The starting design was a 67-residue minibinder that laid three strands across a helix and the neighbouring strands of its target, the head-to-tail stopper.

Target sequence: MSDQRSRVLAGVTRALAEVGEDLTVSRTVTTPNPSNPTLPGVTETTVHSCRGYVYPLEKWDPSTMTRNTVTMVIMDTKSFDPPFVPERGDVVTDGRGREYRLLDRQNPRLLGDDMAFIHPTGAA

Starting binder sequence: EKYRAYIIGRDAYEDEDGEENYIPHVIIGSKGASEFRQMKANETKTVTVDGQTFTVSIDSDNNVTLR

Backbone model:
């Protein structure tokens, strides 16, 4: 089992280096006006680059008896510049300008998050 | 221009006998062109990447081969 995990991790590193793309991950935070919360808050956006890959994953949905396609993003944990840990709600932009909003992280059972961050995505 | 197949993850499921099985997540490609597939052990598929056709095989140990 550890050998199979090691092969998957090595494959992820090579895949992202060789066939992946440069992605941009953005996080927007709005801080409420401390003097008057009814006024518009201060909005700040931080931007990080990383190496990653966007792919369609088919999942069976038993509630609708249908096969659904979820757009997934896998990102190299050590490729972020500046360093960053993406989370639900962050927006990934690919090299064509398409935007993907991250959902909760879903690392496969065999693959931890020490080499890659894996997220399903929705509309930004 | 050398094309390769990479495993980037997998799903796991339990079959009728209670045995755990895997569905590798596979990228087939080179710099600038790639395709993604979900495949099963002992499966062979034809994949077209940027106009070139390859045969992708998964063995019983979930190793991937590209021809």

On the helical side, binder Tyr6 rested against target Arg14, Ala15, Glu18 and Val19. Binder Ile8, Ile27 and Phe36 covered a largely hydrophobic patch that included target Tyr53, Tyr55, Leu57 and Ile74. All structures and binding effects described here were computed, not observed.

## Design 1

Compared with the starting sequence, the binder carrying R10K+E20I+F36I showed a large loss of predicted affinity. Binder Phe36 had covered target Tyr55, Pro56 and Leu57, while the other two positions contributed little. Losing the ring was a plausible cause, although no reliable pose emerged.

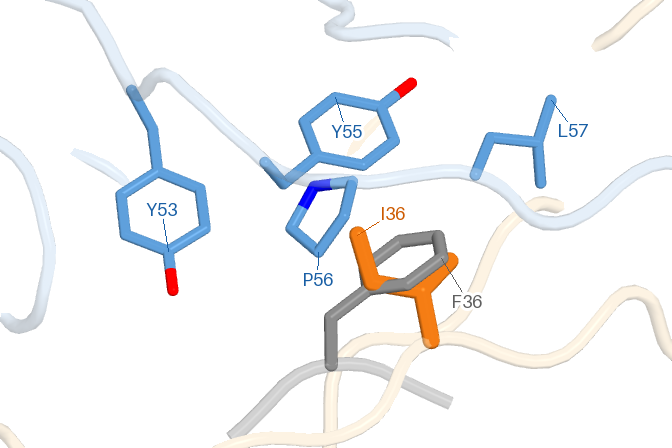
F36I near target Tyr53, Tyr55, Pro56 and Leu57, with the old side chain gray, the new orange and target residues blue. Throughout, dashed lines are the polar contacts of just the one model drawn; a bond that most other predictions lack is treated as absent in the text.

## Design 2

Evaluation of I8N+E20V+I27K suggested much poorer binding. Binder Ile8 had contacted target Tyr55 and Ile74, and binder Ile27 had met target Val19 and Tyr53. Polar replacements probably suited this hydrophobic surface badly, and the binder could not be placed confidently.

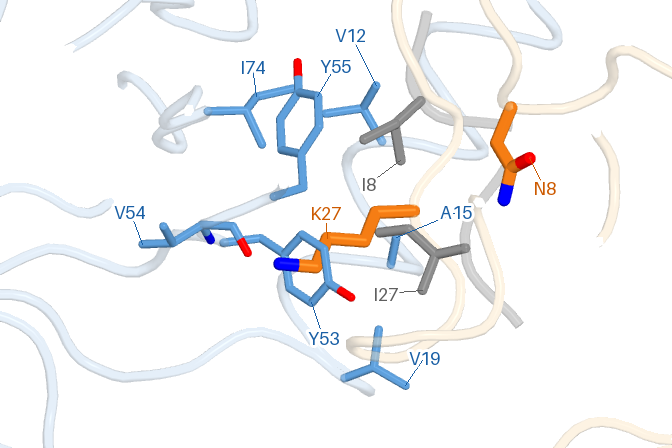
I8N and I27K overlaid on the parent pose, near target Val19, Tyr53, Tyr55 and Ile74.

## Design 3

Adding E35L+Q38L+N63Y was expected to weaken binding greatly. Binder Gln38 had hydrogen-bonded to the backbone of target Glu58, which a leucine side chain cannot do. With the new pose uncertain, that remained only a possible explanation.

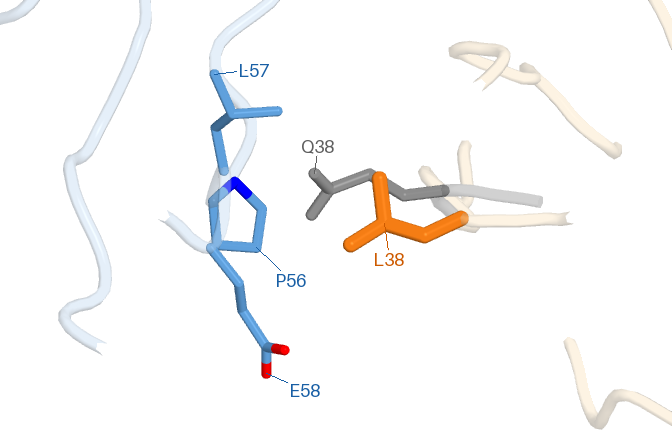
Q38L overlaid on the parent pose, near target Pro56, Leu57 and Glu58.

## Design 4

Relative to the parent sequence, I8V+R10K+G29K showed a steep fall in computed affinity and gave no dependable pose. Valine shortened binder Ile8, while lysine added bulk at binder Gly29, close to target Val19. Either could have spoiled the fit.

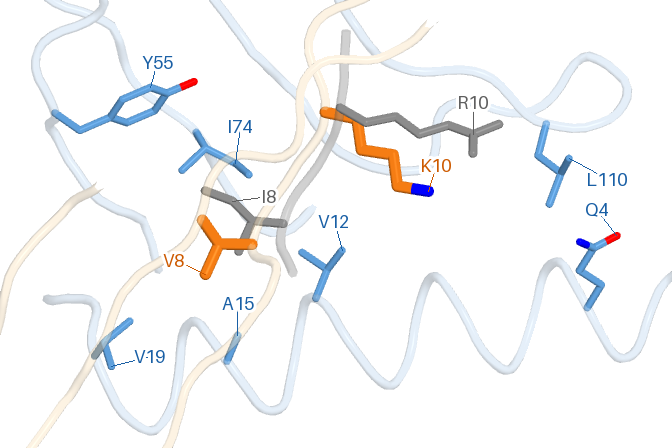
I8V and R10K near target Tyr55, Ile74 and Leu110.

## Design 5

Modelling R4F+I7L+R10L suggested far poorer binding. The original residues had only grazed target Glu18, Val12, Pro108 and Leu110, and no trustworthy pose resulted, so the contacts did not explain the loss.

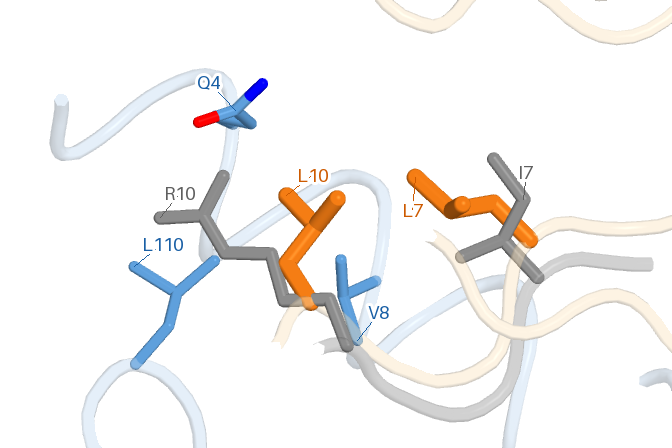
R10L and I7L overlaid on the parent pose, near target Gln4, Val8 and Leu110.

## Design 6

The swaps I8L+G9K+R10I were predicted to make binding much weaker. Binder Lys9 hydrogen-bonded to target Tyr55, and binder Ile10 reached target Val8 and Leu111. However, the binder shifted, losing packing against target Tyr53, Pro56 and Leu57, which apparently outweighed the gains.

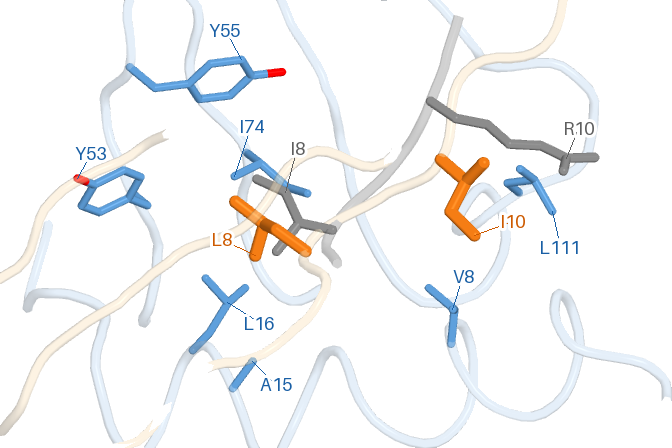
I8L and R10I near target Val8, Leu16, Ile74 and Leu111.

## Design 7

Against the parent sequence, D11V+G29A+E35M showed a large drop in modelled affinity. These positions had only brushed target Leu57, Val19 and Tyr53, respectively. The binder had no settled placement, and the cause remained unclear.

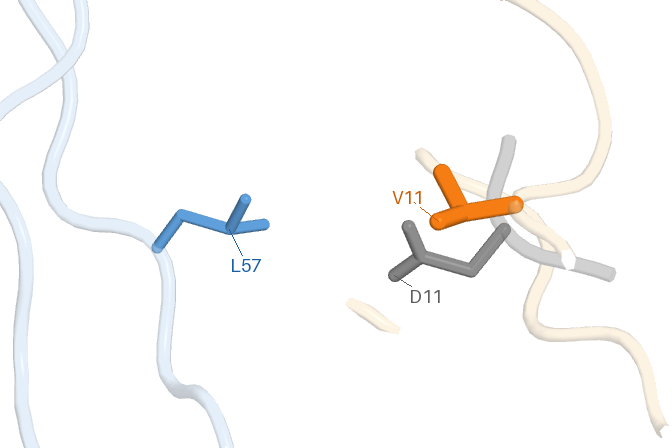
D11V overlaid on the parent pose, near target Leu57.

## Design 8

Calculations on Y6D+R10Y+F36Y pointed to much poorer binding and left the pose unresolved. Aspartate removed the ring of binder Tyr6 from the target helix and put a negative charge near target Glu18, suggesting both lost packing and repulsion.

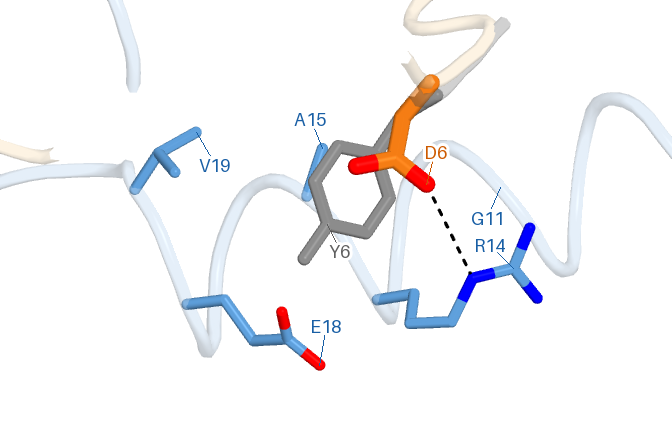
Y6D near target Arg14, Ala15, Glu18 and Val19.

## Design 9

Adding R10P+D11E+N62Y was expected to tighten binding. Binder Pro10, Glu11 and Tyr62 lay against target Tyr55, Leu57 and Gln4, respectively, where their predecessors had made little or no contact. Binder Ala12 and Glu20 also reached target Pro108, although binder Ile8 and His25 lost contacts on the target strands. The gain could not be assigned to one swap, and all three entered the parent sequence.

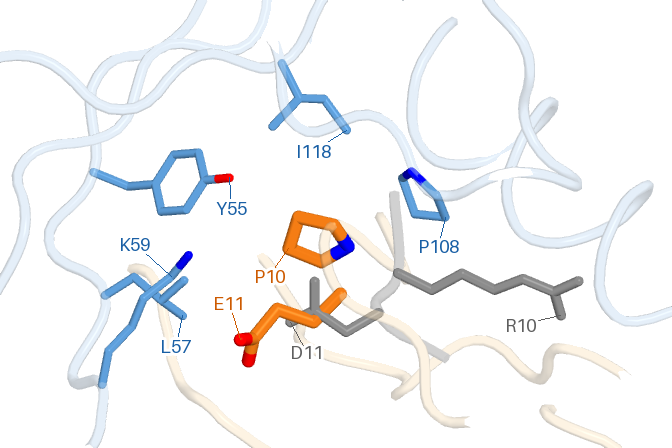
R10P and D11E near target Tyr55 and Leu57, with the old binder overlaid on the new pose.

## Design 10

Compared with the new parent sequence, Y6Q+I8L+F36H showed a large loss of predicted affinity, with no reliable pose. Binder Tyr6 and Phe36 had provided broad contacts on the target helix and strand, which smaller, more polar side chains probably could not maintain.

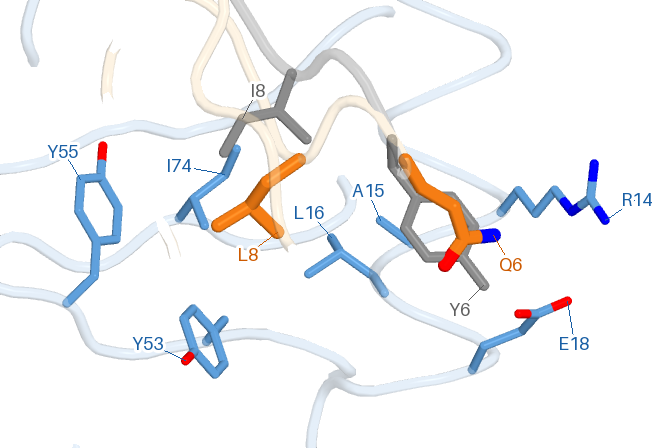
Y6Q and I8L near target Arg14, Glu18, Tyr55 and Ile74.

## Design 11

Evaluation of Y6R+Y22M+F36V suggested far poorer binding. Binder Arg6 formed a salt bridge with target Glu18, but the pose moved. Binder Met22 lacked the tyrosine's contacts with target Pro108, Leu110 and Leu111, and binder Val36 retained only target Tyr55. The charge pair seemingly could not compensate for the lost aromatic packing.

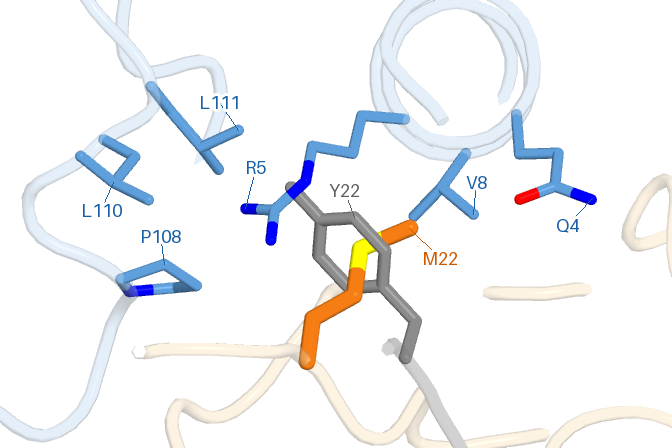
Y22M near target Arg5, Val8, Pro108, Leu110 and Leu111.

## Design 12

Introducing P10L+S30K+V64L was predicted to weaken binding. Binder position 10 exchanged target Tyr55 for Val8, and binder Glu11 lost target Leu57. Contacts at the other swapped positions were unchanged, so rearrangement along the binder's first strand may have been responsible.

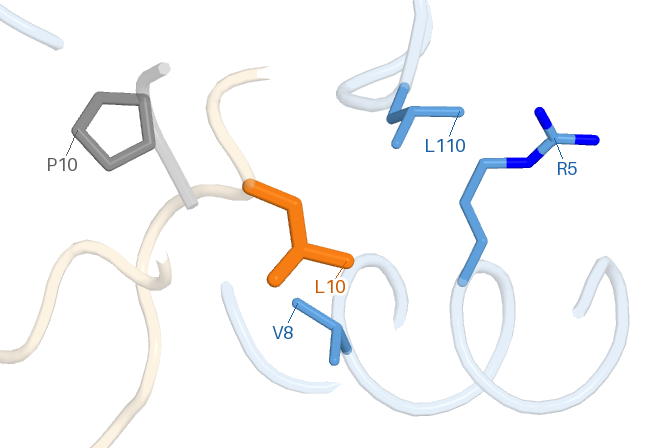
P10L near target Arg5, Val8 and Leu110, with the old binder overlaid on the new pose.

## Design 13

Relative to the parent sequence, A12V+E35L+D61E showed a sharp decline in computed affinity. Binder Ala12 had sat against target Pro108, where a branched side chain might not fit, but the new pose was too uncertain to confirm crowding.

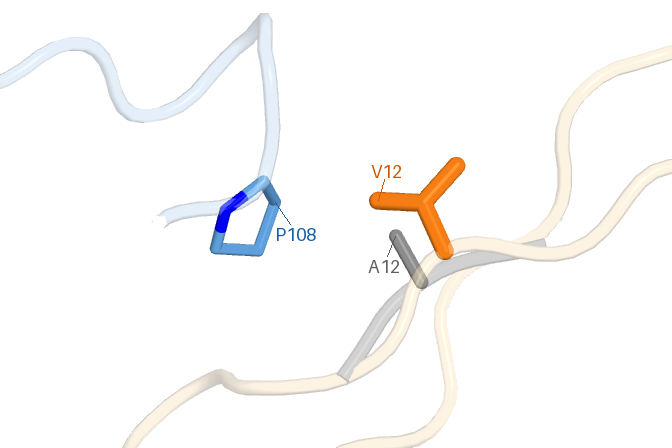
A12V overlaid on the parent pose, near target Pro108.

## Design 14

Modelling E11K+E35W+Q38E suggested much poorer binding and yielded no dependable placement. Binder Glu11 and Gln38 had both contacted target Leu57. The swaps may have brought like charges together, with binder Lys11 near target Lys59 and binder Glu38 near target Glu58.

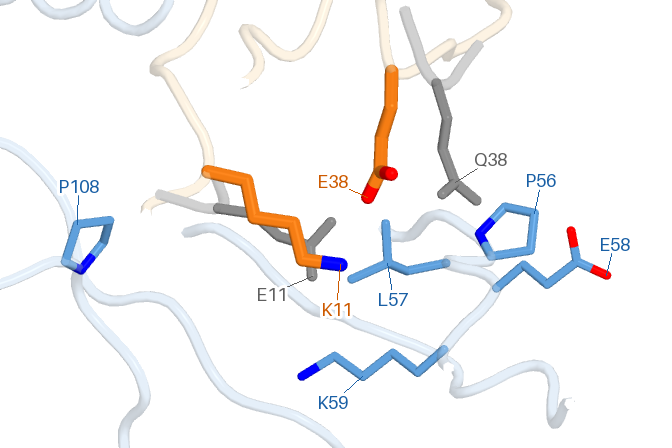
Q38E and E11K overlaid on the parent pose, near target Leu57, Glu58 and Lys59.

## Design 15

Adding I8M+A12M+E20D was expected to make binding far weaker. Binder Glu20 had hydrogen-bonded to the backbone of target Arg109 and Leu110. Aspartate may have fallen short, or the methionines may have crowded the interface; the unresolved pose left both possibilities open.

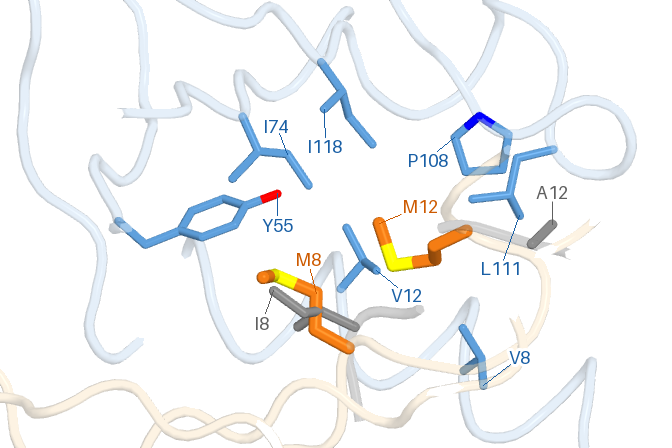
I8M and A12M near target Val12, Tyr55, Ile74 and Pro108.

## Design 16

Against the parent sequence, I8L+G18T+E35D showed a large loss of modelled affinity and no convincing pose. Binder Ile8 had contacted target Val12, whereas the other two sites were peripheral. Altered branching at binder position 8 or the loss of a flexible glycine could have contributed.

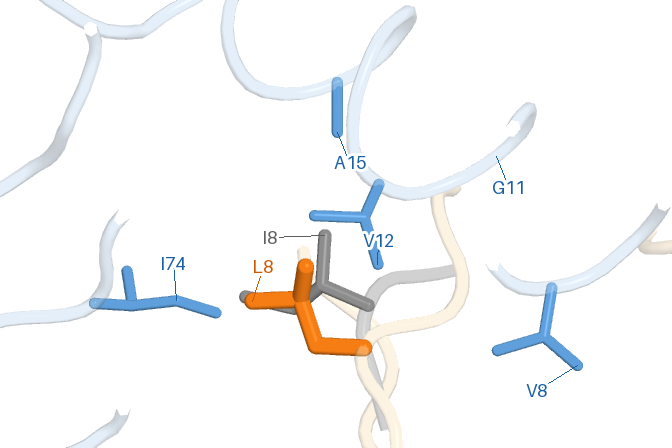
I8L near target Val8, Val12, Ala15 and Ile74.

## Design 17

Calculations on A12N+F36K+D61A indicated much poorer binding, with the binder's position uncertain. Lysine replaced the ring covering target Tyr55, Pro56 and Leu57 with a flexible, charged chain, probably a poor match for that surface.

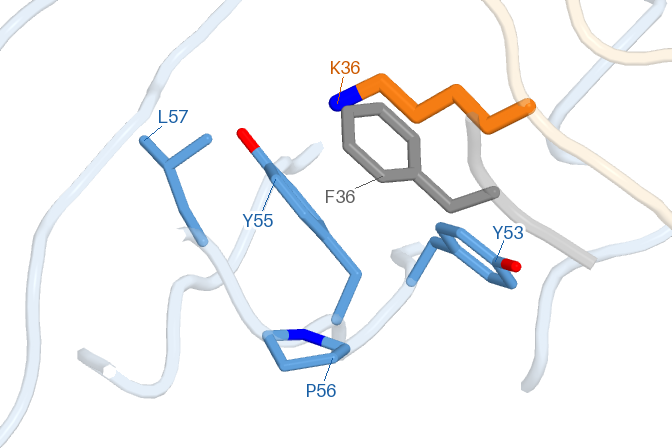
F36K near target Tyr53, Tyr55, Pro56 and Leu57.

## Design 18

The swaps Y6F+G9N+P10L were predicted to tighten binding. Binder Phe6 kept most of the helix packing without the hydrogen bond to target Glu18, suggesting that the ring mattered more than the hydroxyl. Binder Asn9 reached target Ile118, binder Leu10 met target Arg5, and binder Ile8 regained target Tyr55. P10L had accompanied a loss in design 12, so the swaps made alongside it evidently mattered. This design became the parent sequence.

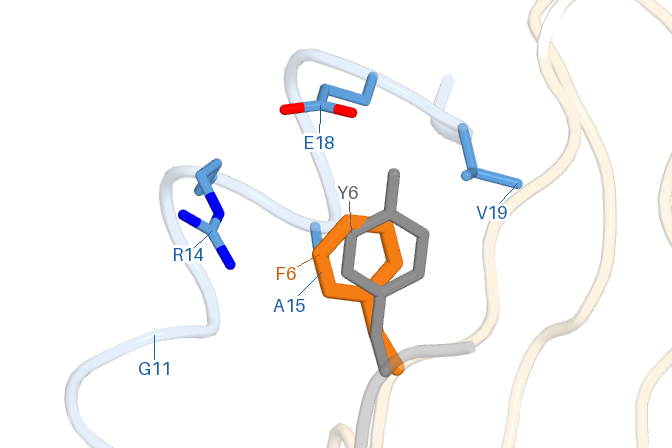
Y6F near target Arg14, Ala15, Glu18 and Val19.

## Design 19

Compared with that parent sequence, E1S+I23E+K31E showed a gain in predicted affinity. Binder Glu31 kept the backbone hydrogen bond to target Glu18 and added a salt bridge to target Arg51, while binder Glu11 paired with target Lys59. The other swapped positions made no persistent contact, so charge pairing was the likeliest explanation. All three swaps were retained.

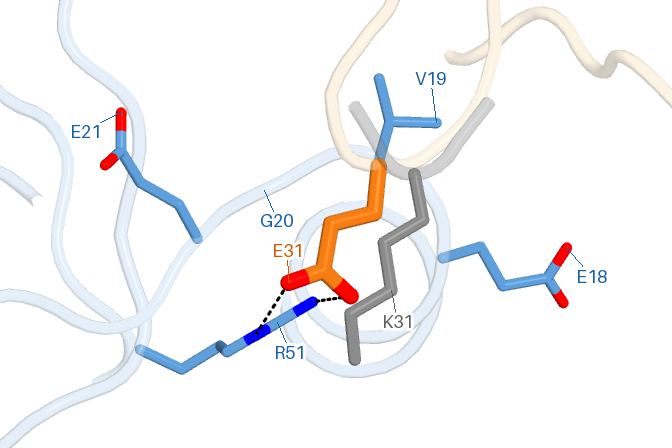
K31E near target Glu18, Glu21 and Arg51.

## The resulting interface

Design 19 was the best overall, combining its swaps with those retained from designs 9 and 18. It had a confidently modelled interface and was predicted to bind far better than the start.

Final binder sequence: SKYRAFIINLEAYEDEDGEENYEPHVIIGSEGASEFRQMKANETKTVTVDGQTFTVSIDSDYNVTLR

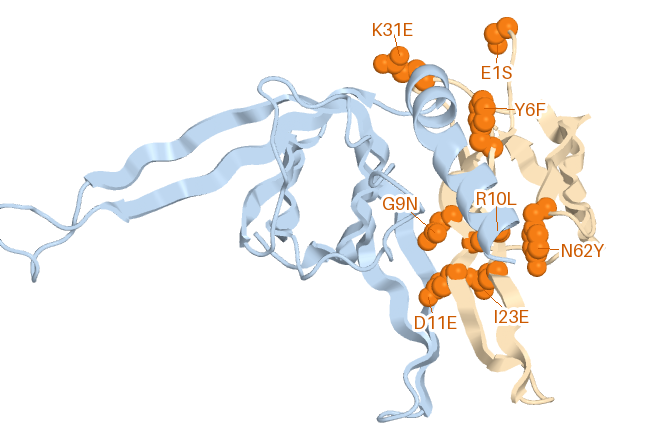
The final complex, with the target pale blue, the binder pale orange and side chains that differ from the start as orange spheres.

Because swaps always came in groups, individual preferences remained inferences. The predictions favored a hydrophobic centre on the binder: an aromatic ring at position 6 against the target helix, phenylalanine at 36 over target Tyr55, Pro56 and Leu57, isoleucine at 8 against target Tyr55 and Ile74, and isoleucine at 27 against target Val19 and Tyr53. Binder Leu10 and Tyr62 extended the packing toward the start of the target helix.

Around that centre, the predictions favored binder glutamates at 11 and 31 facing target Lys59 and Arg51, with binder Ser34 and Gln38 hydrogen-bonding to target Tyr53 and the Glu58 backbone. They disfavored designs that removed the binder's ring at position 6, put a charge at 27, or replaced Ile8, Phe36 or Gln38, even with similar side chains.